Q: How can a small protein cover a surface where oily and aromatic side chains lie among charged ones, without leaving polar groups buried and unpaired? That is the problem posed by butyrophilin-like protein 1 from oysters (Ostreidae), and the candidate is a 73-residue minibinder.

Target sequence: MTDDGTFAWIIIAAVSLWWKLDSNGAVYAEGITQKLVDSGSQEVLECFIKNNKSEAKLIRWVKYSGMFPILIFQQMQHYPEFIKDGYLGRVRLVNQSSLELSDIRSSDEGLYECSITHTDGGKEELTHVHLKVKGNS

Starting binder: SLKFTLEEVFEAADEVAFEAYKTNGEFGGGNLSREEFRKKFEEIRKNNSDEKLFEYLAKKYKVQLAVKLLERQ

Structure prediction before any mutation:
Amino acid sequence: MTDDGTFAWIIIAAVSLWWKLDSNGAVYAEGITQKLVDSGSQEVLECFIKNNKSEAKLIRWVKYSGMFPILIFQQMQHYPEFIKDGYLGRVRLVNQSSLELSDIRSSDEGLYECSITHTDGGKEELTHVHLKVKGNS
Amino acid sequence: SLKFTLEEVFEAADEVAFEAYKTNGEFGGGNLSREEFRKKFEEIRKNNSDEKLFEYLAKKYKVQLAVKLLERQ
């Protein structure tokens, strides 16, 4: 099916976001890391600091529930870390900003967002990881 | 590879728009039912460029749109 208006707006949005339209009219996502894991396993949700000109001030991990980000983990310089109750004992940072999640449950499945804020007040760095748990019903 | 049909993309956009309408007052806000809003969204598309509408939603609700599309997989 040829849809010139639809084709055009998908391409324009893809330049702004991650979504691309291929020559067959299918839409696909780039820029979202996929992790397929087993229940009960351990995995690292990668998030790397790209700005090497200043220190990271805030590292924040959220999981999206519909419209709303739900705070999972937060580390701010000179403050105790925050961990959401359902993740207590199961998460920690590795490699400065990546989130290690252990004892993975089906309820952990979803889209995670890492945000890094720097001391220089520059643009926030965002990383997205989709966690899919095998056998999730 | 995460691939979606145009139909899936349009339905995801409609879903995101409705949630934004209810929670953030987008598209004038109010108390339309899901079905009433779907008709409103179709009229908005007819009266505007799909390009501009999707660009708006994709910029402002990028992650929410991704969530809706990924849920279909």

A: The starting binder has no reliable modelled placement on the target. All structures and outcomes here are computed, and none is confirmed by experiment.

Q: Are the binder mutations L6E and F10Q likely to reinforce the interaction?

A: No, it is likely left as is. Two hydrophobic side chains in helix 1 become polar, but the binder has no settled position before or after, so there are no contacts to compare.

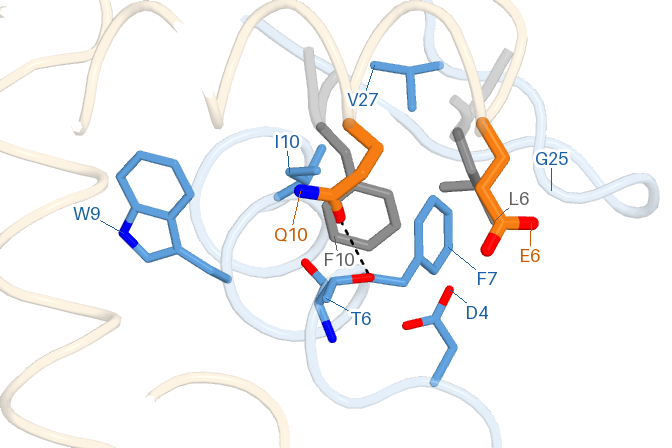
L6E and F10Q with target W9, I10 and V27; close-ups show old side chains in gray, new ones in orange and target residues in blue. These views use one predicted model apiece and draw its polar contacts as dashes; some don't hold up in repeat predictions, and the text doesn't count them.

Q: Do L6I and A58L improve binding?

A: No, the prediction is roughly neutral. Branching changes in helix 1 and bulk grows in helix 3, yet the placement stays uncertain.

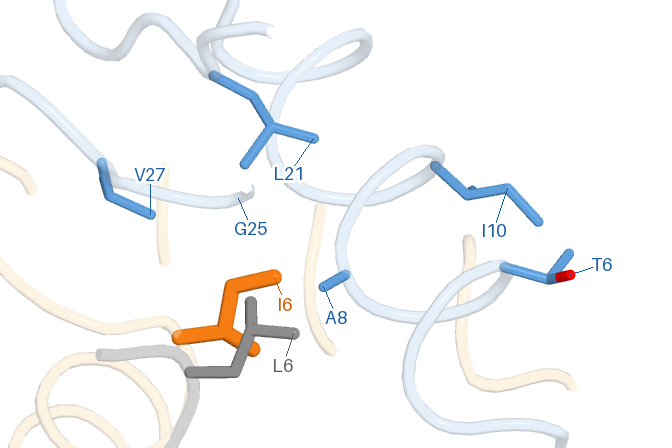
L6I with target L21, G25 and V27.

Q: Do Q64N and L65V make the association less stable?

A: No, predicted stability is about the same. Both helix 4 side chains shorten while keeping their character, and no dependable interface emerges.

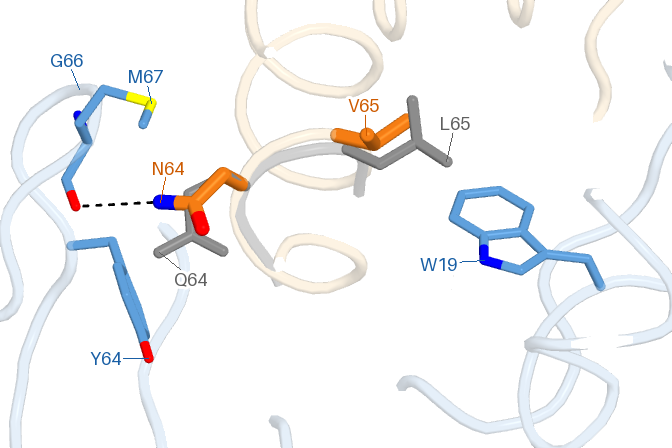
Q64N and L65V with target W19, Y64 and M67.

Q: Is binding diminished in the T23M, A58Y, V63F mutant?

A: Yes, predicted binding is diminished. All three side chains grow, but with neither design reliably docked, contacts cannot explain the loss. The starting binder remains the best design so far.

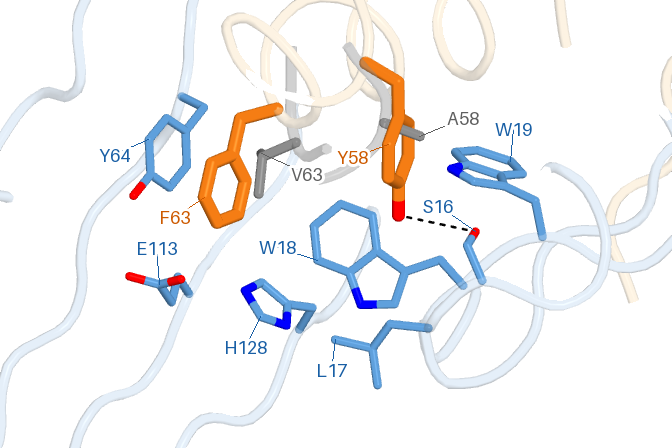
V63F and A58Y with target L17, W19, Y64 and H128.

Q: In the model, do T23E and K68H tighten or loosen the complex?

A: They tighten it greatly, making this the best design so far. The binder now has a defined position, although neither E23 in helix 1 nor H68 in helix 4 touches the target consistently. Both mutations make the binder more negative, but contacts do not explain the gain, and neither can be credited alone.

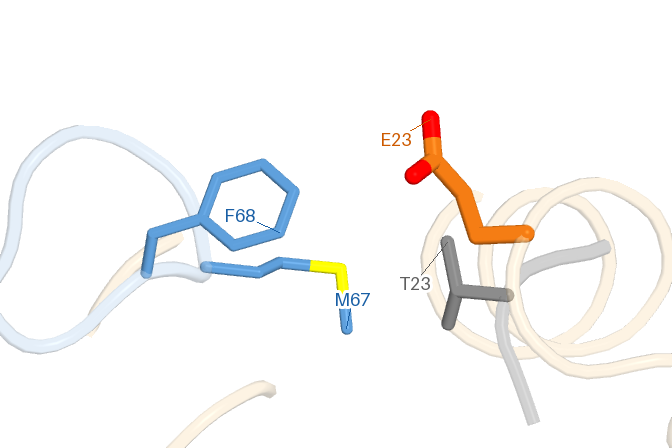
T23E with target M67 and F68.

Q: What do L6T and K52M do to binding?

A: They sharply weaken predicted binding. Binder L6 lies against target L21 and shares a backbone hydrogen bond with target G25, while K52 in helix 3 has no lasting contact. The mutant loses its defined placement. Threonine may be too small and polar to replace leucine, though K52M could contribute.

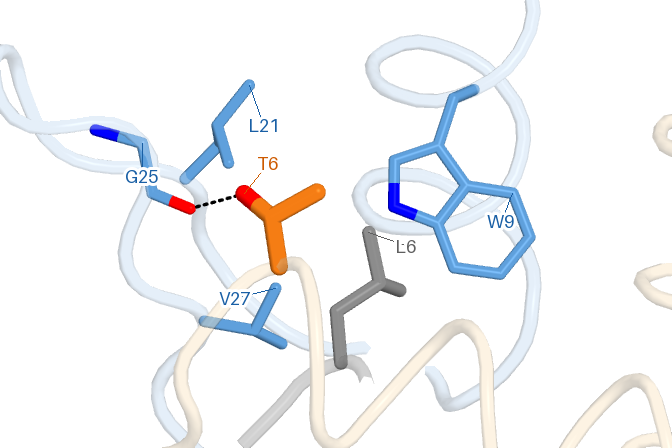
L6T with target L21, G25 and V27.

Q: Are A58S and K62P likely to reinforce the interaction?

A: Yes, it is likely reinforced, and both are carried forward. Binder S58 rests on target W19, as alanine does. P62 gives up the lysine's contact with target W18 but keeps the hydrogen bond from its backbone to target W19.

The binder also shifts. Its E23 reaches target M67 and F68 and its S1 meets target E30, while side-chain contacts with target A26, A29 and G66 lapse. Proline may steady the start of helix 4, but the two effects are not separated.

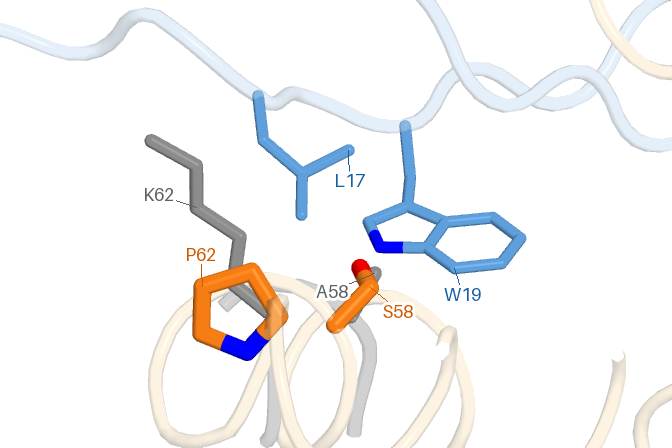
K62P and A58S with target L17 and W19, the old binder laid onto the new pose.

Q: Do L2F and L6V improve binding?

A: No, they make predicted binding much worse. In the binder's strand, F2 keeps the backbone bond to target A29 and the contact with target Q34, and adds target I32. However, V6 only grazes target V27, which leucine covers, and binder F54 loses target K20. The shorter side chain at position 6 is a plausible cause, despite the ring's extra contact.

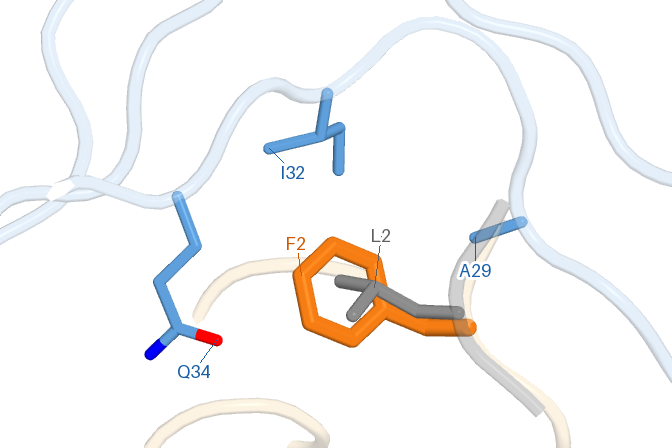
L2F with target A29, I32 and Q34.

Q: Do T5S, F54I and K59E make the association less stable?

A: Yes, it is predicted to be less stable. In helix 3, binder F54 spans target W19, K20, L21 and V27, whereas I54 here just brushes V27. Position 5, in a loop, stays marginal to target G25, and E59 only skims target I11 and I12. Binder E23 also loses target F68. Thinner hydrophobic coverage may outweigh new contacts with target A26 and L111.

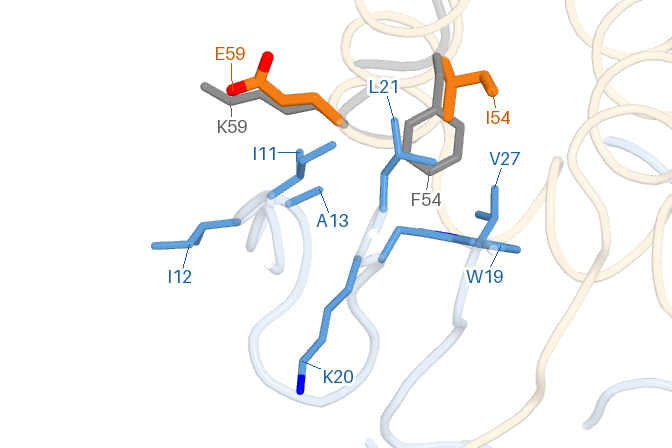
F54I and K59E with target I11, I12, W19 and V27.

Q: Is binding diminished in the S1R, L2F, F54D mutant?

A: Yes, it is greatly diminished in the prediction, and the binder no longer docks reliably. The mutations replace S1 beside target E30, L2 beside target A29 and Q34, and F54 on the patch around target W19. Aspartate is costly to bury among hydrophobic groups, which makes F54D a suspect, although L2F also appears in another losing mutant.

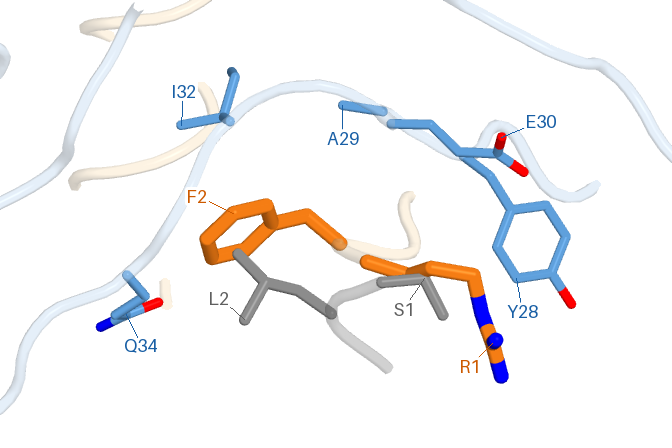
L2F and S1R with target A29, E30 and Q34.

Q: Do A17L, F54I and K59E tighten or loosen the modelled complex?

A: They tighten it, giving a new best design so far. This time binder I54 sits against target W19, K20 and V27, giving up only L21. Binder S58 gains a hydrogen bond to the backbone of target W19, P62 meets target L17, and K3 meets target A26. Binder E23 and Y61 lose their contacts with the target's M67–F68 segment.

Neither binder L17, in helix 1, nor E59 steadily touches the target. Since F54I and K59E lose ground with T5S and gain it with A17L, context matters. The leucine may adjust the binder's internal packing, or T5S may be harmful.

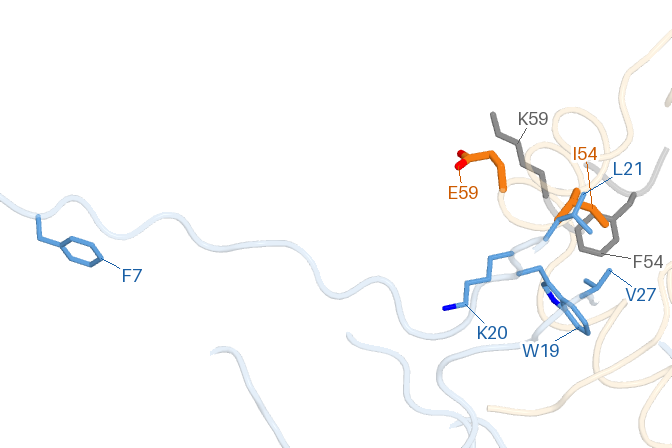
F54I and K59E with target W19, K20, L21 and V27.

Q: What do V9K, Q64M and A66L do to binding?

A: They weaken predicted binding severely, and the placement becomes uncertain. Binder V9 covers target V27, Q64 lies along target M67, and A66 sits just within reach of target L17, W19, I32 and L111. Lysine brings charge to an oily contact, and leucine may overfill the space at position 66, but no single cause is isolated.

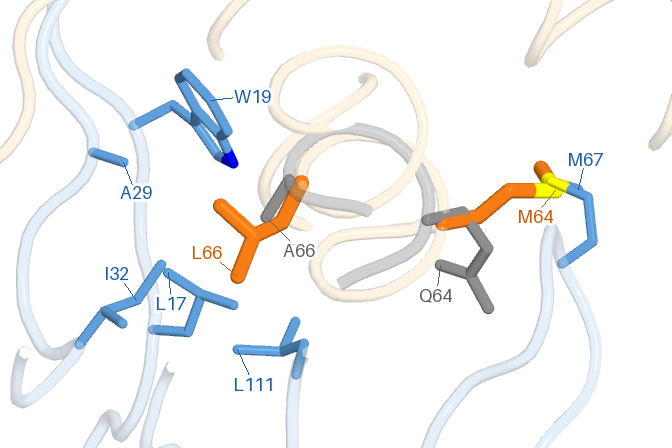
A66L and Q64M with target L17, W19, I32, M67 and L111, the mutant laid onto the earlier design's pose.

Q: Are T5V and Q64L likely to reinforce the interaction?

A: No, it is likely much undermined, again with no dependable docking. Binder T5 is only at the fringe of target V27, while Q64 contacts target M67. Leucine might seem to suit methionine, yet both mutants with a hydrophobic residue at 64 fare badly. Alternatively, T5 may cap helix 1 with its hydroxyl, which valine lacks.

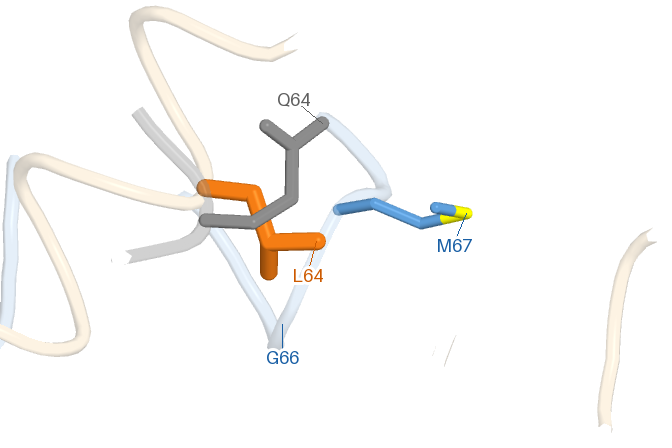
Q64L with target G66 and M67.

Q: Do L6R and L70V improve binding?

A: No, predicted binding is far worse. Binder R6 leaves target V27 for L21 and G25, and hydrogen-bonds to that glycine's backbone. V70 in helix 4 still touches target H130. Although binder A66 gains target W19, I54 loses target W19, K20 and V27 together. The new polar bond seems a poor trade for that packing.

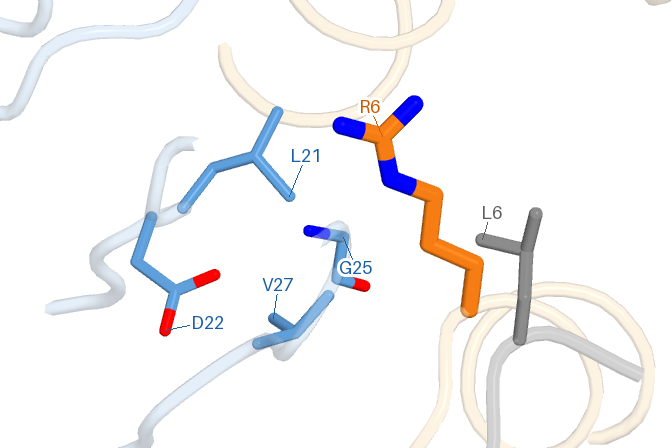
L6R with target L21, G25 and V27.

Q: Do L65F and E71K make the association less stable?

A: Yes, much less stable in the model. Binder F65 still touches target W19, but F4 and I54 both lose it, and L6 moves from target V27 to G25. The larger ring may displace its neighbours. K71 also drops the glutamate's hydrogen bond to the backbone of target G66. New contacts with target M67 apparently do not compensate.

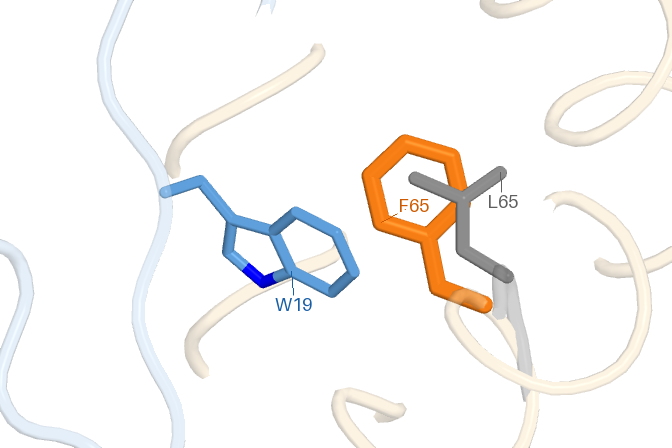
L65F with target W19.

Q: Is binding diminished in the D50E, P62R mutant?

A: Yes, predicted binding falls steeply, and no reliable placement remains. Binder D50 in helix 3 hardly reaches target L21, whereas P62 nestles against target L17 and its backbone bonds to target W19. Replacing that rigid ring with a long, charged chain is the likelier cause, though lysine at 62 does allow docking in an earlier design.

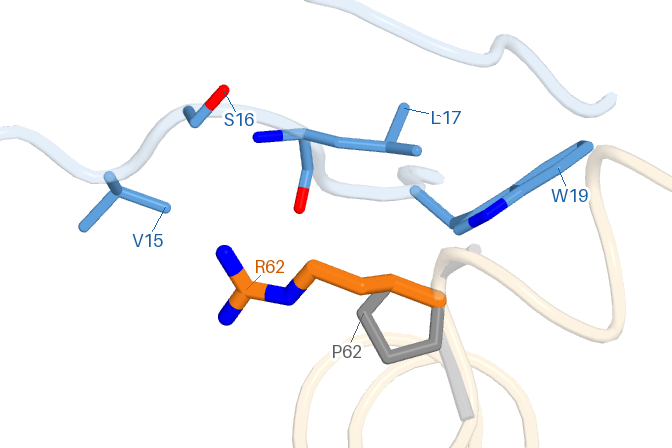
P62R with target L17 and W19, the mutant laid onto the earlier design's pose.

Q: In the model, do I54F and S58A tighten or loosen the complex?

A: They loosen it. Both restore starting residues. Binder F54 regains target L21, and contacts with target M67 and F68 return, but A58 cannot make serine's hydrogen bond to the backbone of target W19. Binder K3, P62 and V63 also lose target A26, L17 and H128, respectively. This supports I54 and S58 as a pair, without dividing the credit.

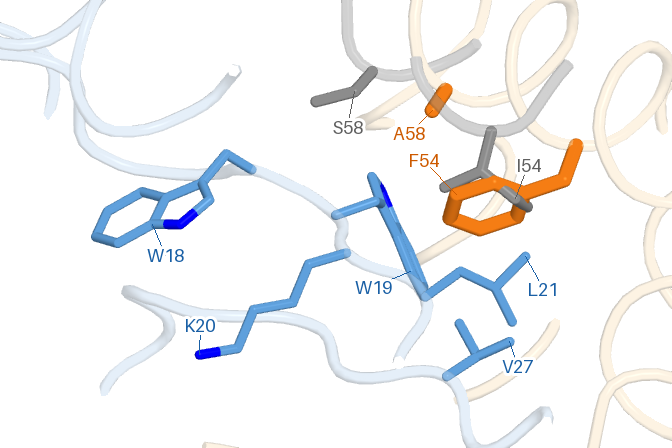
I54F and S58A with target W19, K20, L21 and V27.

Q: What do V63M, V67W and L69I do to binding?

A: They weaken predicted binding greatly. In helix 4, M63 adds target L111 to the valine's contacts with target L17, Y64 and H128, and I69 stays on target W19. W67 leaves target L111, gains target S65 and bonds to the backbone of target Y64.

Binder H68 loses target M67. Binder E71 trades its bond with target G66 for one with target H130, ending up near the like charge of target E109. The added bulk probably nudges the helix into a poorer position.

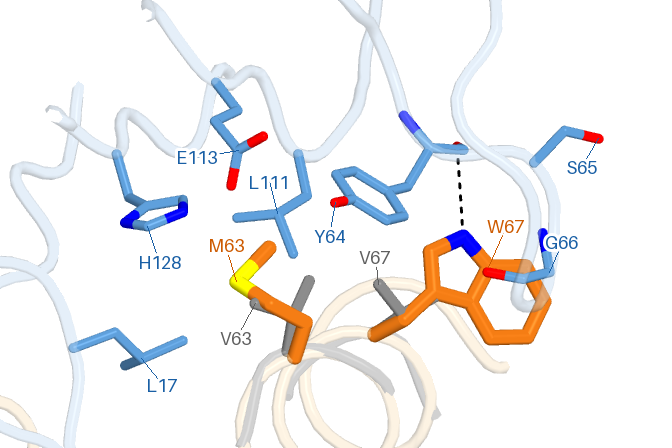
V63M and V67W with target L17, Y64, S65, L111 and H128.

Q: Which design is best overall?

A: The one carrying A17L, T23E, F54I, A58S, K59E, K62P and K68H. Its modelled interface is confident, and its predicted binding is far better than that of the starting binder.

Final binder: SLKFTLEEVFEAADEVLFEAYKENGEFGGGNLSREEFRKKFEEIRKNNSDEKLIEYLSEKYPVQLAVHLLERQ

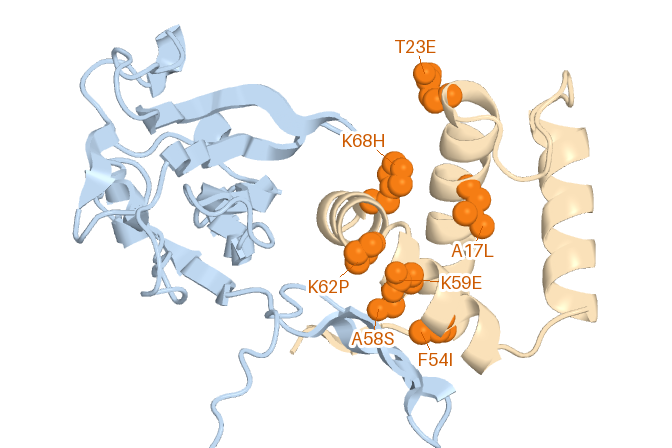
The whole final complex, with the target pale blue, the binder pale orange and side chains that differ from the start as orange spheres.

Q: What does this target want from a binder?

A: The predictions favor close hydrophobic packing around target W19 and V27, anchored by hydrogen bonds. Binder L2 and F4 pair their backbones with target A29 and V27. Binder F4, I54, S58, L65 and L69 surround target W19, while L6, V9 and I54 cover target V27. Position 58 suits a small side chain that can bond to the target's backbone, and position 62 suits proline against target L17.

Along helix 4, the predictions favor compact valines at 63 and 67 beside target Y64, Q64 and H68 against target M67, L70 on target H130, and E71 bonded to target G66. They also favor keeping E23, which arrives with H68 in the largest gain, although that gain is unexplained.

They disfavor shortening L6 in a docked design, placing charge at 6, 9 or 54, making position 64 hydrophobic, and enlarging the side chains that helix 4 presses against the target. Because the mutations come in groups, these preferences are inferences. New contacts are repeatedly a poor bargain in the model when the packing on target W19 and V27 gives way.